Q: What is the target, and where does the binder sit?

A: It is p53 and DNA damage-regulated protein 1 from Eucestoda, the tapeworms. A 63-residue minibinder lies against a site made of helices, strands and their connecting loops.

Q: The target sequence is MDSVRLAKLFRDLEELEAAAEKVVSSQEKCKLYEMNRRKSQEALNRLNDNNAPNVVWACLSHQFFKVPKDALKTALKSDMNTLSTEVSSLRNDIKRDLEDLRKLEGKDPLKGFNLKPLTRDEVSAVTGIY

The starting binder is MAIRLNGRSPATARRIIRRLVEEGGLELPAELAPLYERLATAEPDPETDRLFEEFVRAVEAAQ

Predicted starting complex, target first:
């Protein structure tokens, strides 16, 4: 394996890995934001109960805050709207990043090579991926 | 009645607390205003998350 060909393979594989990591990162953020929205909706359901008092305790990180019910409802609704916007943006990013990843996979440096597999040592030296 | 805000991402928790301060649901002590402003513009990272937890504790203690 000449050094020029190996260096190009390394750069191409790094680019492919980075593109894939972007997609995965955005998918995980999307899952996290959707979970946060569900938790806030559940809290809003409790605050909308006819028996809910006008002042409630909000608990965060072992701390307790006595807050007006309506202020907490407004804060939860506002954050849910923000999360919905961010989820929509993340879904658009994922769509674009998947298209970019597909283009990079079409340029897969292993497709253009003679199909002799790289040794484990060659892969480790170039990528650090095991 | 107690409403748990735990289990949300740190960014979400910060936005909820910030909105509560803006809506007047939490009184912000004057001595915490510099930390509040710092946290309002900070990028999410582990140090910022620790500072936010200290901020939350200080606000609760000042109630």
């Amino acid at each position: 394996m000449d050094s020029v060909r190996l260096a190009k393979l390394f750069r191409d594989l790094e680019e492919l890995e980075a593109a894939a990591e972007k997609v995965v990162s955005s998918q995980e953020k999307c899952k996290l934001y959707e979970m946060n929205r569900r938790k806030s909706q559940e809290a809003l359901n409790r605050l909308n109960d006819n028996n809910a008092p006008n002042v409630v305790w909000a608990c965060l990180s072992h701390q307790f805050f006595k807050v007006p019910k309506d202020a907490l409802k407004t804060a939860l609704k506002s954050d849910m709207n923000t999360l919905s916007t961010e989820v929509s943006s993340l879904r658009n990013d994922i769509k674009r990043d998947l298209e970019d990843l597909r283009k990079l996979e079409g340029k897969d440096p292993l497709k253009g090579f003679n199909l002799k597999p790289l040794t484990r040592d060659e892969v480790s030296a170039v990528t650090g991926i095991y | 009645m107690a409403i748990r805000l735990n289990g949300r991402s740190p960014a979400t928790a910060r936005r909820i607390i910030r909105r509560l301060v803006e809506e007047g649901g939490l009184e912000l002590p004057a001595e915490l205003a510099p930390l509040y402003e710092r946290l309002a513009t900070a990028e999410p990272d582990p140090e910022t998350d620790r500072l936010f937890e200290e901020f939350v504790r200080a606000v609760e203690a000042a109630q």

How are substitutions judged?

A: Each design is compared with the incumbent, the best so far. All structures and outcomes here are computed predictions, untested in the laboratory.

Q: What does F52M do? The binder's Phe52, in its third helix, rests against target Leu60.

A: It scores below the starting design. Met52 makes no lasting contact with the target, and binder Ala13 also loses Leu60. The rigid ring probably supports this hydrophobic patch better than a flexible chain.

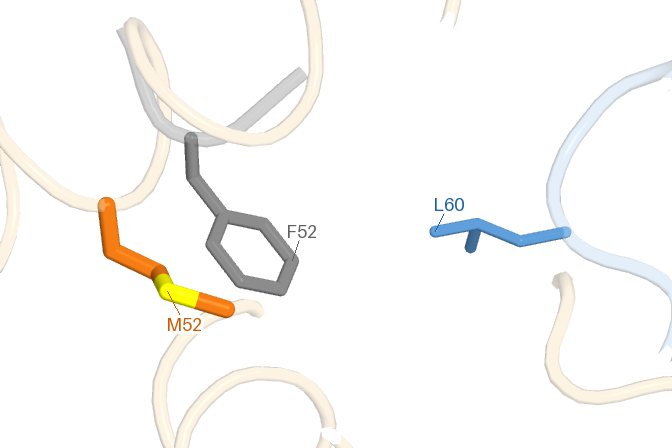
F52M beside target Leu60, with the old side chain gray, the new one orange and target residues blue. The close-ups each come from a single predicted structure, whose polar contacts are dashed; the text goes by what most predictions agree on, which may be fewer bonds.

Q: And R8L? The binder's loop residue Arg8 touches target Asn36 and Lys39, and hydrogen-bonds to Ser40 and the Lys39 backbone.

A: It is predicted to bind better and becomes the incumbent. Leu8 keeps both contacts without the hydrogen bonds, and binder Leu5 gains target Leu76. Removing a positive charge beside Lys39 may help.

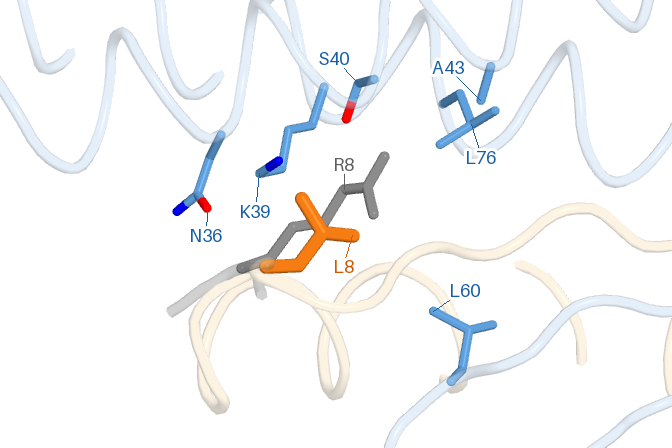
R8L with target Asn36, Lys39 and Ser40.

Q: What about I3E? In the binder's strand, Ile3 touches target Ala43, Arg46, Leu47, Val56 and Leu72, and pairs with the backbone of Trp57 and Cys59.

A: Predicted binding diminishes. Glu3 keeps only the Val56 contact and the Trp57 pairing. A carboxylate is likely too costly to bury among these mostly hydrophobic side chains.

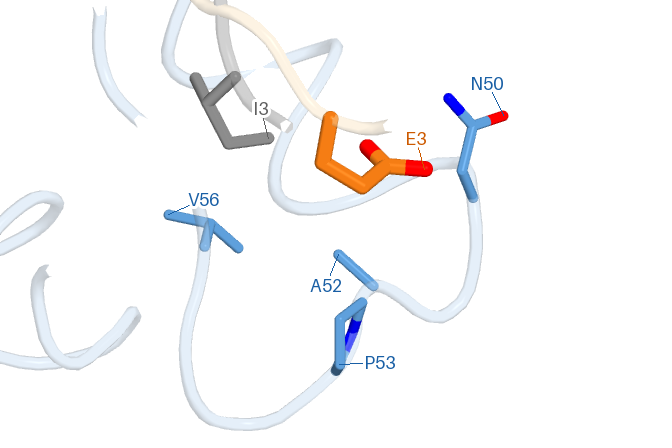
I3E near target Ala52, Pro53 and Val56, with the old binder laid onto the new pose.

Q: How does L5Y fare? Just past that strand, binder Leu5 contacts target Leu60 and Leu76 and bonds to the Cys59 backbone.

A: It scores below the incumbent. Tyr5 meets target Ala43 and Leu72 instead, and the backbone bond disappears. The larger ring seems to pull the loop out of position.

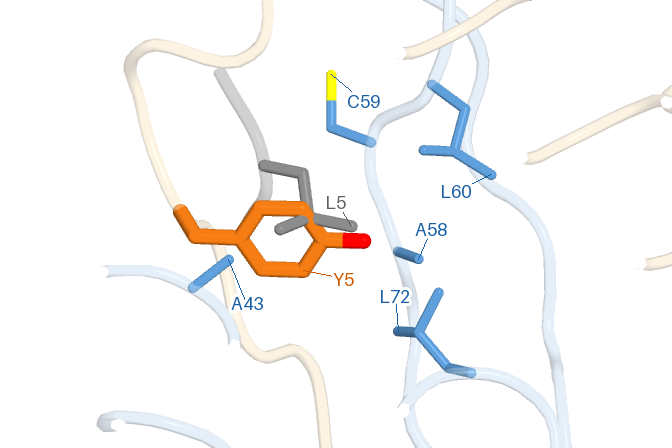
L5Y among target Ala43, Cys59, Leu60 and Leu72, with the old binder laid onto the new pose.

Q: Take M1W+R57N+V59T. Binder Met1 touches target Arg46, Ala52, Pro53 and Val56 and pairs with Trp57. In the binder's third helix, Arg57 meets target Gln63 and Val59 meets target Phe65.

A: This design is predicted to bind far worse, and no reliable placement emerges. Added bulk at the terminus or polarity beside Phe65 could be responsible, but the substitutions cannot be separated.

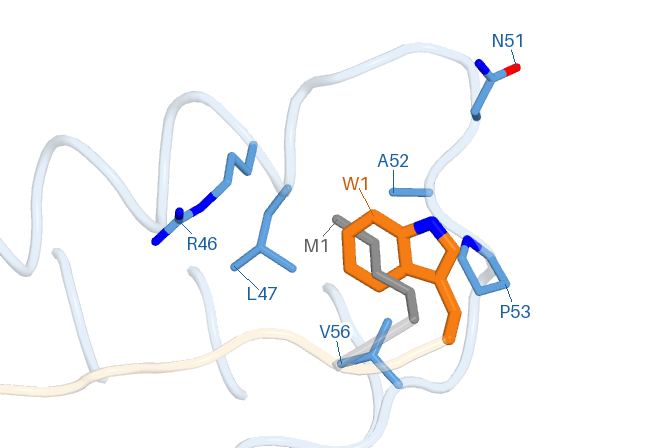
M1W with target Arg46, Ala52, Pro53 and Val56.

Q: What of S9T+R19G+R57E? Binder Ser9, in a loop, hydrogen-bonds to target Asn36. The first helix's Arg19 touches target Ala75 and Ser78 and bonds to Thr82, while binder Arg57 meets target Gln63.

A: It scores about level with the incumbent, which stays. Thr9 and Glu57 preserve their predecessors' contacts, while Gly19 only grazes Ala75. Gains and losses may be cancelling.

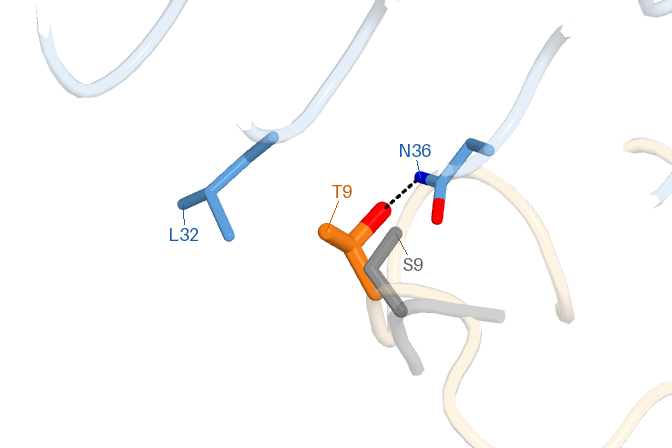
S9T with target Leu32 and Asn36.

Q: And Q63A? The binder's terminal Gln63 lies against target Phe65 and hydrogen-bonds to the Lys66 backbone.

A: The substitution is predicted to diminish binding. Ala63 has no persistent contact, presumably because a methyl group lacks both the reach and the amide.

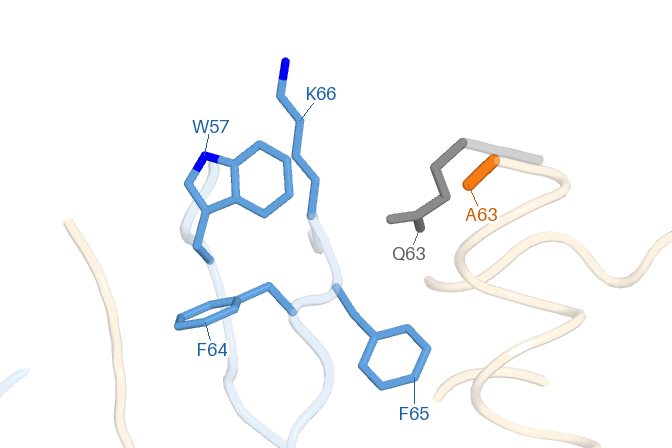
Q63A near target Phe65 and Lys66.

Q: What happens with R4K? Arg4, in the binder's strand, only brushes target Arg46, Cys59 and Phe64.

A: Predicted binding is essentially unchanged, so Arg4 stays. Lys4 still brushes Arg46 and Cys59, as suits a similar charge at a lightly engaged position.

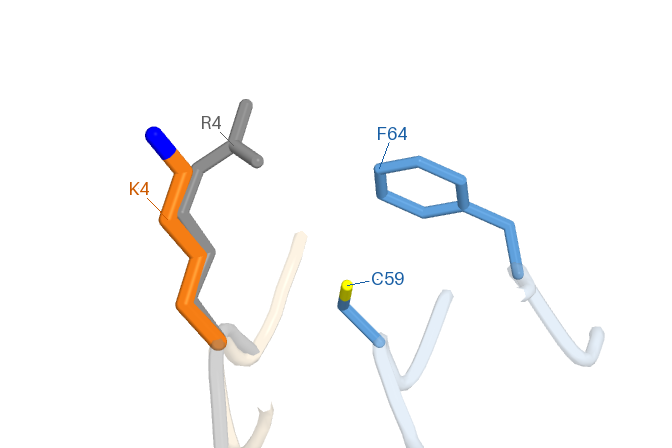
R4K with target Cys59 and Phe64.

Q: Consider A2Y+I16L+L20F. Binder Ala2 bonds through its backbone to target Arg46. In the first helix, Ile16 contacts target Leu60 and Asp79, and Leu20 contacts Ala71, Leu72 and Ala75.

A: It scores far below the incumbent, with no trustworthy bound arrangement. Crowding between the helices is plausible, but no single substitution can be blamed.

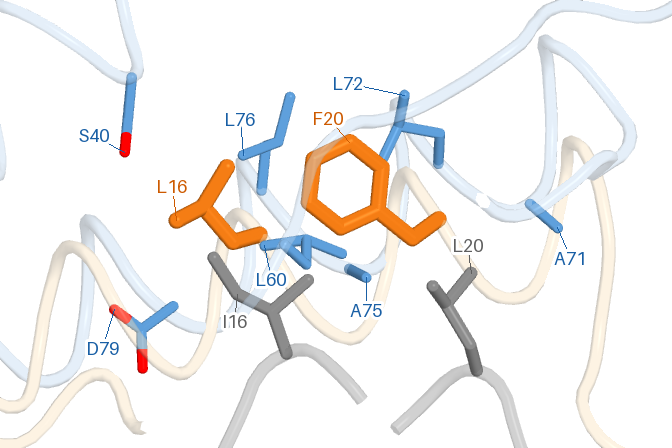
L20F and I16L near target Leu60, Leu72, Ala75 and Asp79, with the variant laid onto the earlier design's pose.

Q: How about N6S? The binder's loop residue Asn6 makes only glancing contact with target Cys59.

A: The two designs score about the same, and Asn6 remains. Ser6 forms a backbone hydrogen bond with Cys59, apparently without net benefit.

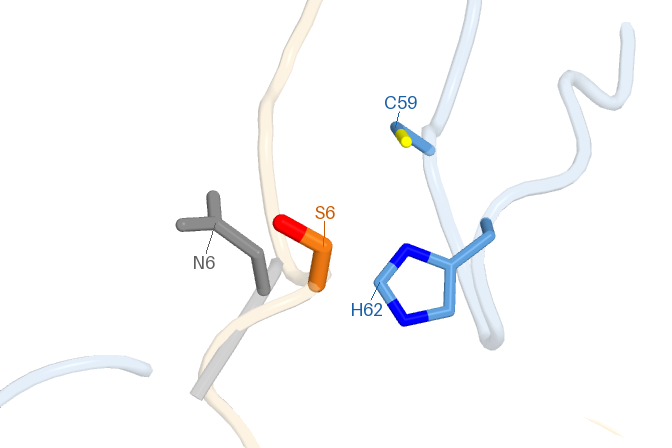
N6S with target Cys59 and His62.

Q: And L5F? Binder Leu5 still contacts target Leu60 and Leu76 and pairs with Cys59.

A: It is predicted to bind worse. Phe5 shifts to target Ala43, Leu47, Ala58 and Leu72 and loses the pairing, while binder Ile3 loses Leu72. Since tyrosine behaves similarly, the ring itself, rather than a hydroxyl, is the likely problem.

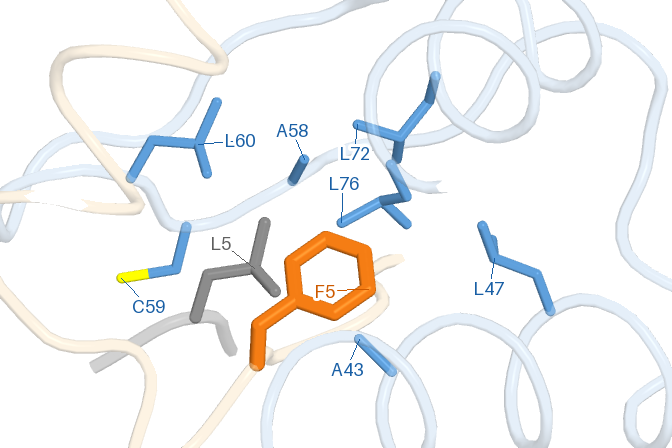
L5F among target Ala43, Leu47, Ala58, Cys59 and Leu72.

Q: What does R19L do? Binder Arg19 lies along target Ala75 and Ser78 and bonds to Thr82.

A: Predicted binding diminishes greatly. Leu19 retains only Ala75, and binder Ser9 loses its backbone bond to target Asn36. Losing polar reach may matter, but glycine was tolerated here alongside other substitutions, so the contacts do not fully explain the drop.

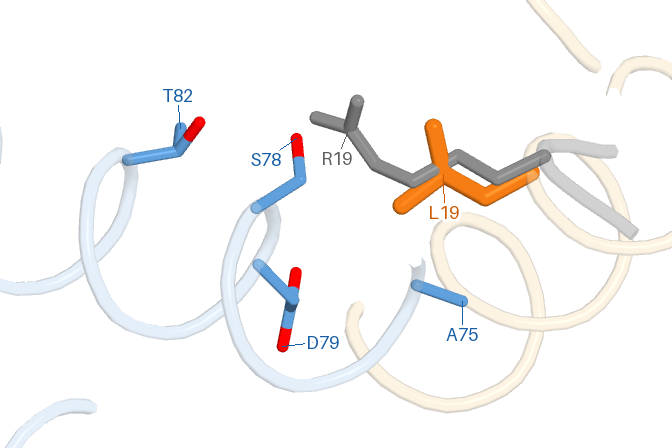
R19L with target Ala75, Ser78, Asp79 and Thr82.

Q: Take L8A+L26P+Q63E, all in binder loops. Leu8 touches target Asn36 and Lys39, Leu26 and Gln63 touch target Phe65, and Gln63 also bonds to the Lys66 backbone.

A: The design scores far below the incumbent, and its position on the target is uncertain. Disturbing the cover over Phe65 could contribute, though no substitution is isolated.

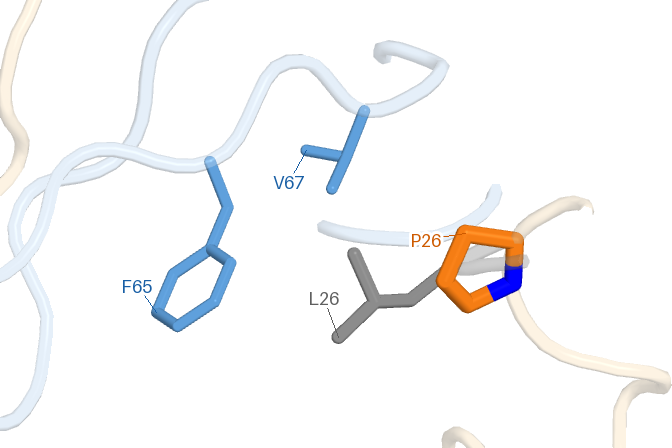
L26P near target Phe65 and Val67, with the variant laid onto the earlier design's pose.

Q: And R19M, replacing the binder arginine that reaches target Ala75, Ser78 and Thr82?

A: It is predicted to bind worse, though less severely than the leucine design. Met19 likewise keeps only Ala75. A nonpolar chain may be poorly suited to lying beside target Ser78, Asp79 and Thr82.

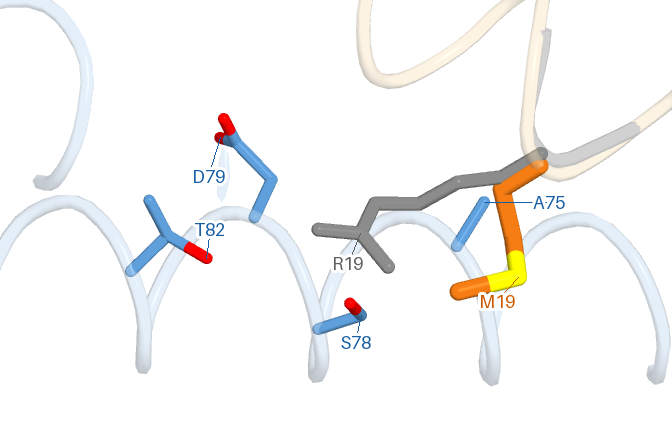
R19M with target Ala75, Ser78, Asp79 and Thr82.

Q: What about E60R? Glu60, in the binder's third helix, touches target Gln63.

A: It is predicted to boost binding and becomes the incumbent. Arg60 keeps that contact and hydrogen-bonds to the backbone of target Phe64, while the binder's own Gln63 gains contact with target Lys66. Arginine can donate to a backbone carbonyl, which glutamate cannot, and that probably secures this strand edge.

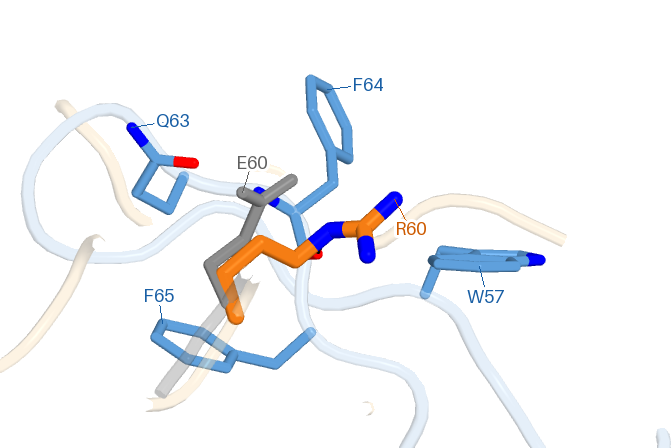
E60R with target Gln63, Phe64 and Phe65.

Q: How does N6A fare? In this incumbent, binder Asn6 touches target Cys59 and pairs with its backbone.

A: It scores below the incumbent. Ala6 loses Cys59 and merely skims target Arg46, and binder Met1 loses Arg46, Ala52 and Val56. A small polar residue may better support the loop shape that pairing requires.

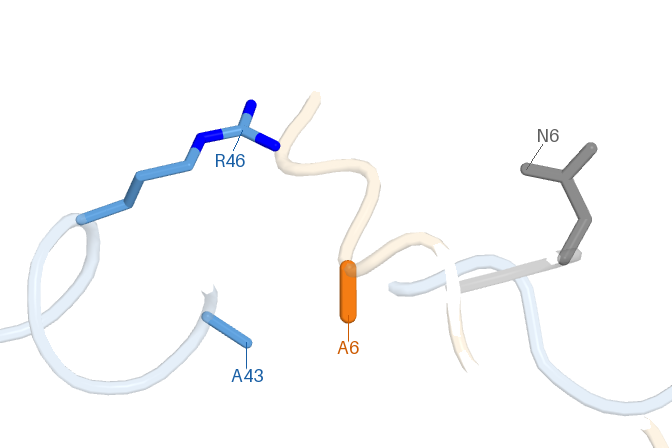
N6A near target Ala43 and Arg46, with the old binder laid onto the new pose.

Q: And Q63R? Binder Gln63 now touches target Phe65 and Lys66 and bonds to the Lys66 backbone.

A: The prediction is for far worse binding. Arg63 keeps the hydrogen bond but loses the close packing against both residues. Its positive charge may be unwelcome beside Lys66.

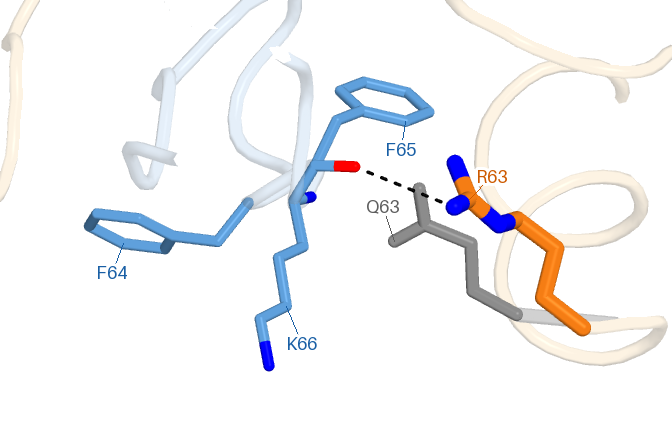
Q63R with target Phe64, Phe65 and Lys66.

Q: What of N6D+T12S+E23D? Binder Asn6 touches and pairs with target Cys59. In the first helix, Thr12 touches and bonds to target Asn36, and Glu23 grazes target Thr74.

A: It scores above the incumbent and replaces it. Asp6 keeps the Cys59 interactions, Ser12 bonds to target Asp79 instead, and Asp23 still grazes Thr74. Binder Arg4 also settles against target Cys59 and Phe64. The new hydrogen bond may help, but credit belongs to the set.

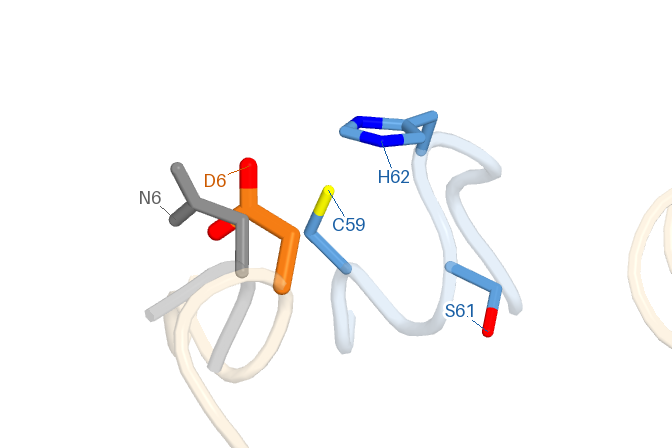
N6D with target Cys59, Ser61 and His62.

Q: Which design is best overall?

A: That one, carrying N6D+R8L+T12S+E23D+E60R. It is predicted to bind far better than the start, with a confidently modelled interface.

Its sequence is MAIRLDGLSPASARRIIRRLVEDGGLELPAELAPLYERLATAEPDPETDRLFEEFVRAVRAAQ

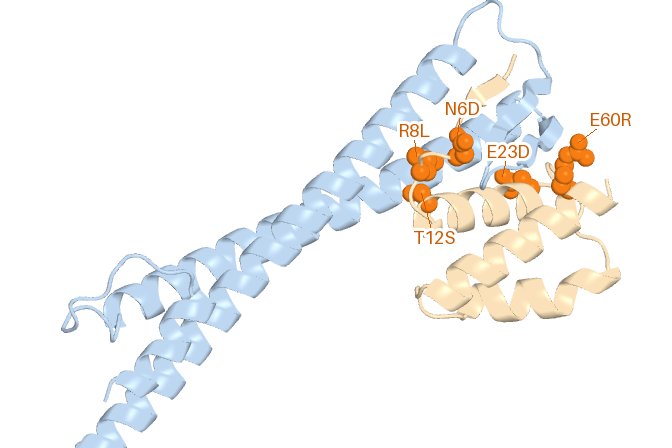
The final complex, with the target pale blue, the binder pale orange and side chains that differ from the start as orange spheres.

Q: What does this target want from a binder?

A: The predictions favor backbone pairing with target Trp57 and Cys59, supported by aliphatic side chains at binder positions 3 and 5 and a small polar residue at 6. Leucine at 8 suits target Asn36 and Lys39, and phenylalanine is preferred to methionine at 52.

The binder's first helix presents hydrophobic Ile16, Ile17 and Leu20 to the patch around target Leu60, Leu72 and Ala75. Its Ser12, Arg15 and Arg19 form polar links to target Ser78 and Asp79. Binder Leu26, Val56 and Val59 cover target Phe65, with arginine favored at 60 and glutamine at 63.

The predictions disfavor glutamate at binder position 3, aromatic rings at 5, alanine at 6, leucine or methionine at 19, and alanine or arginine at 63.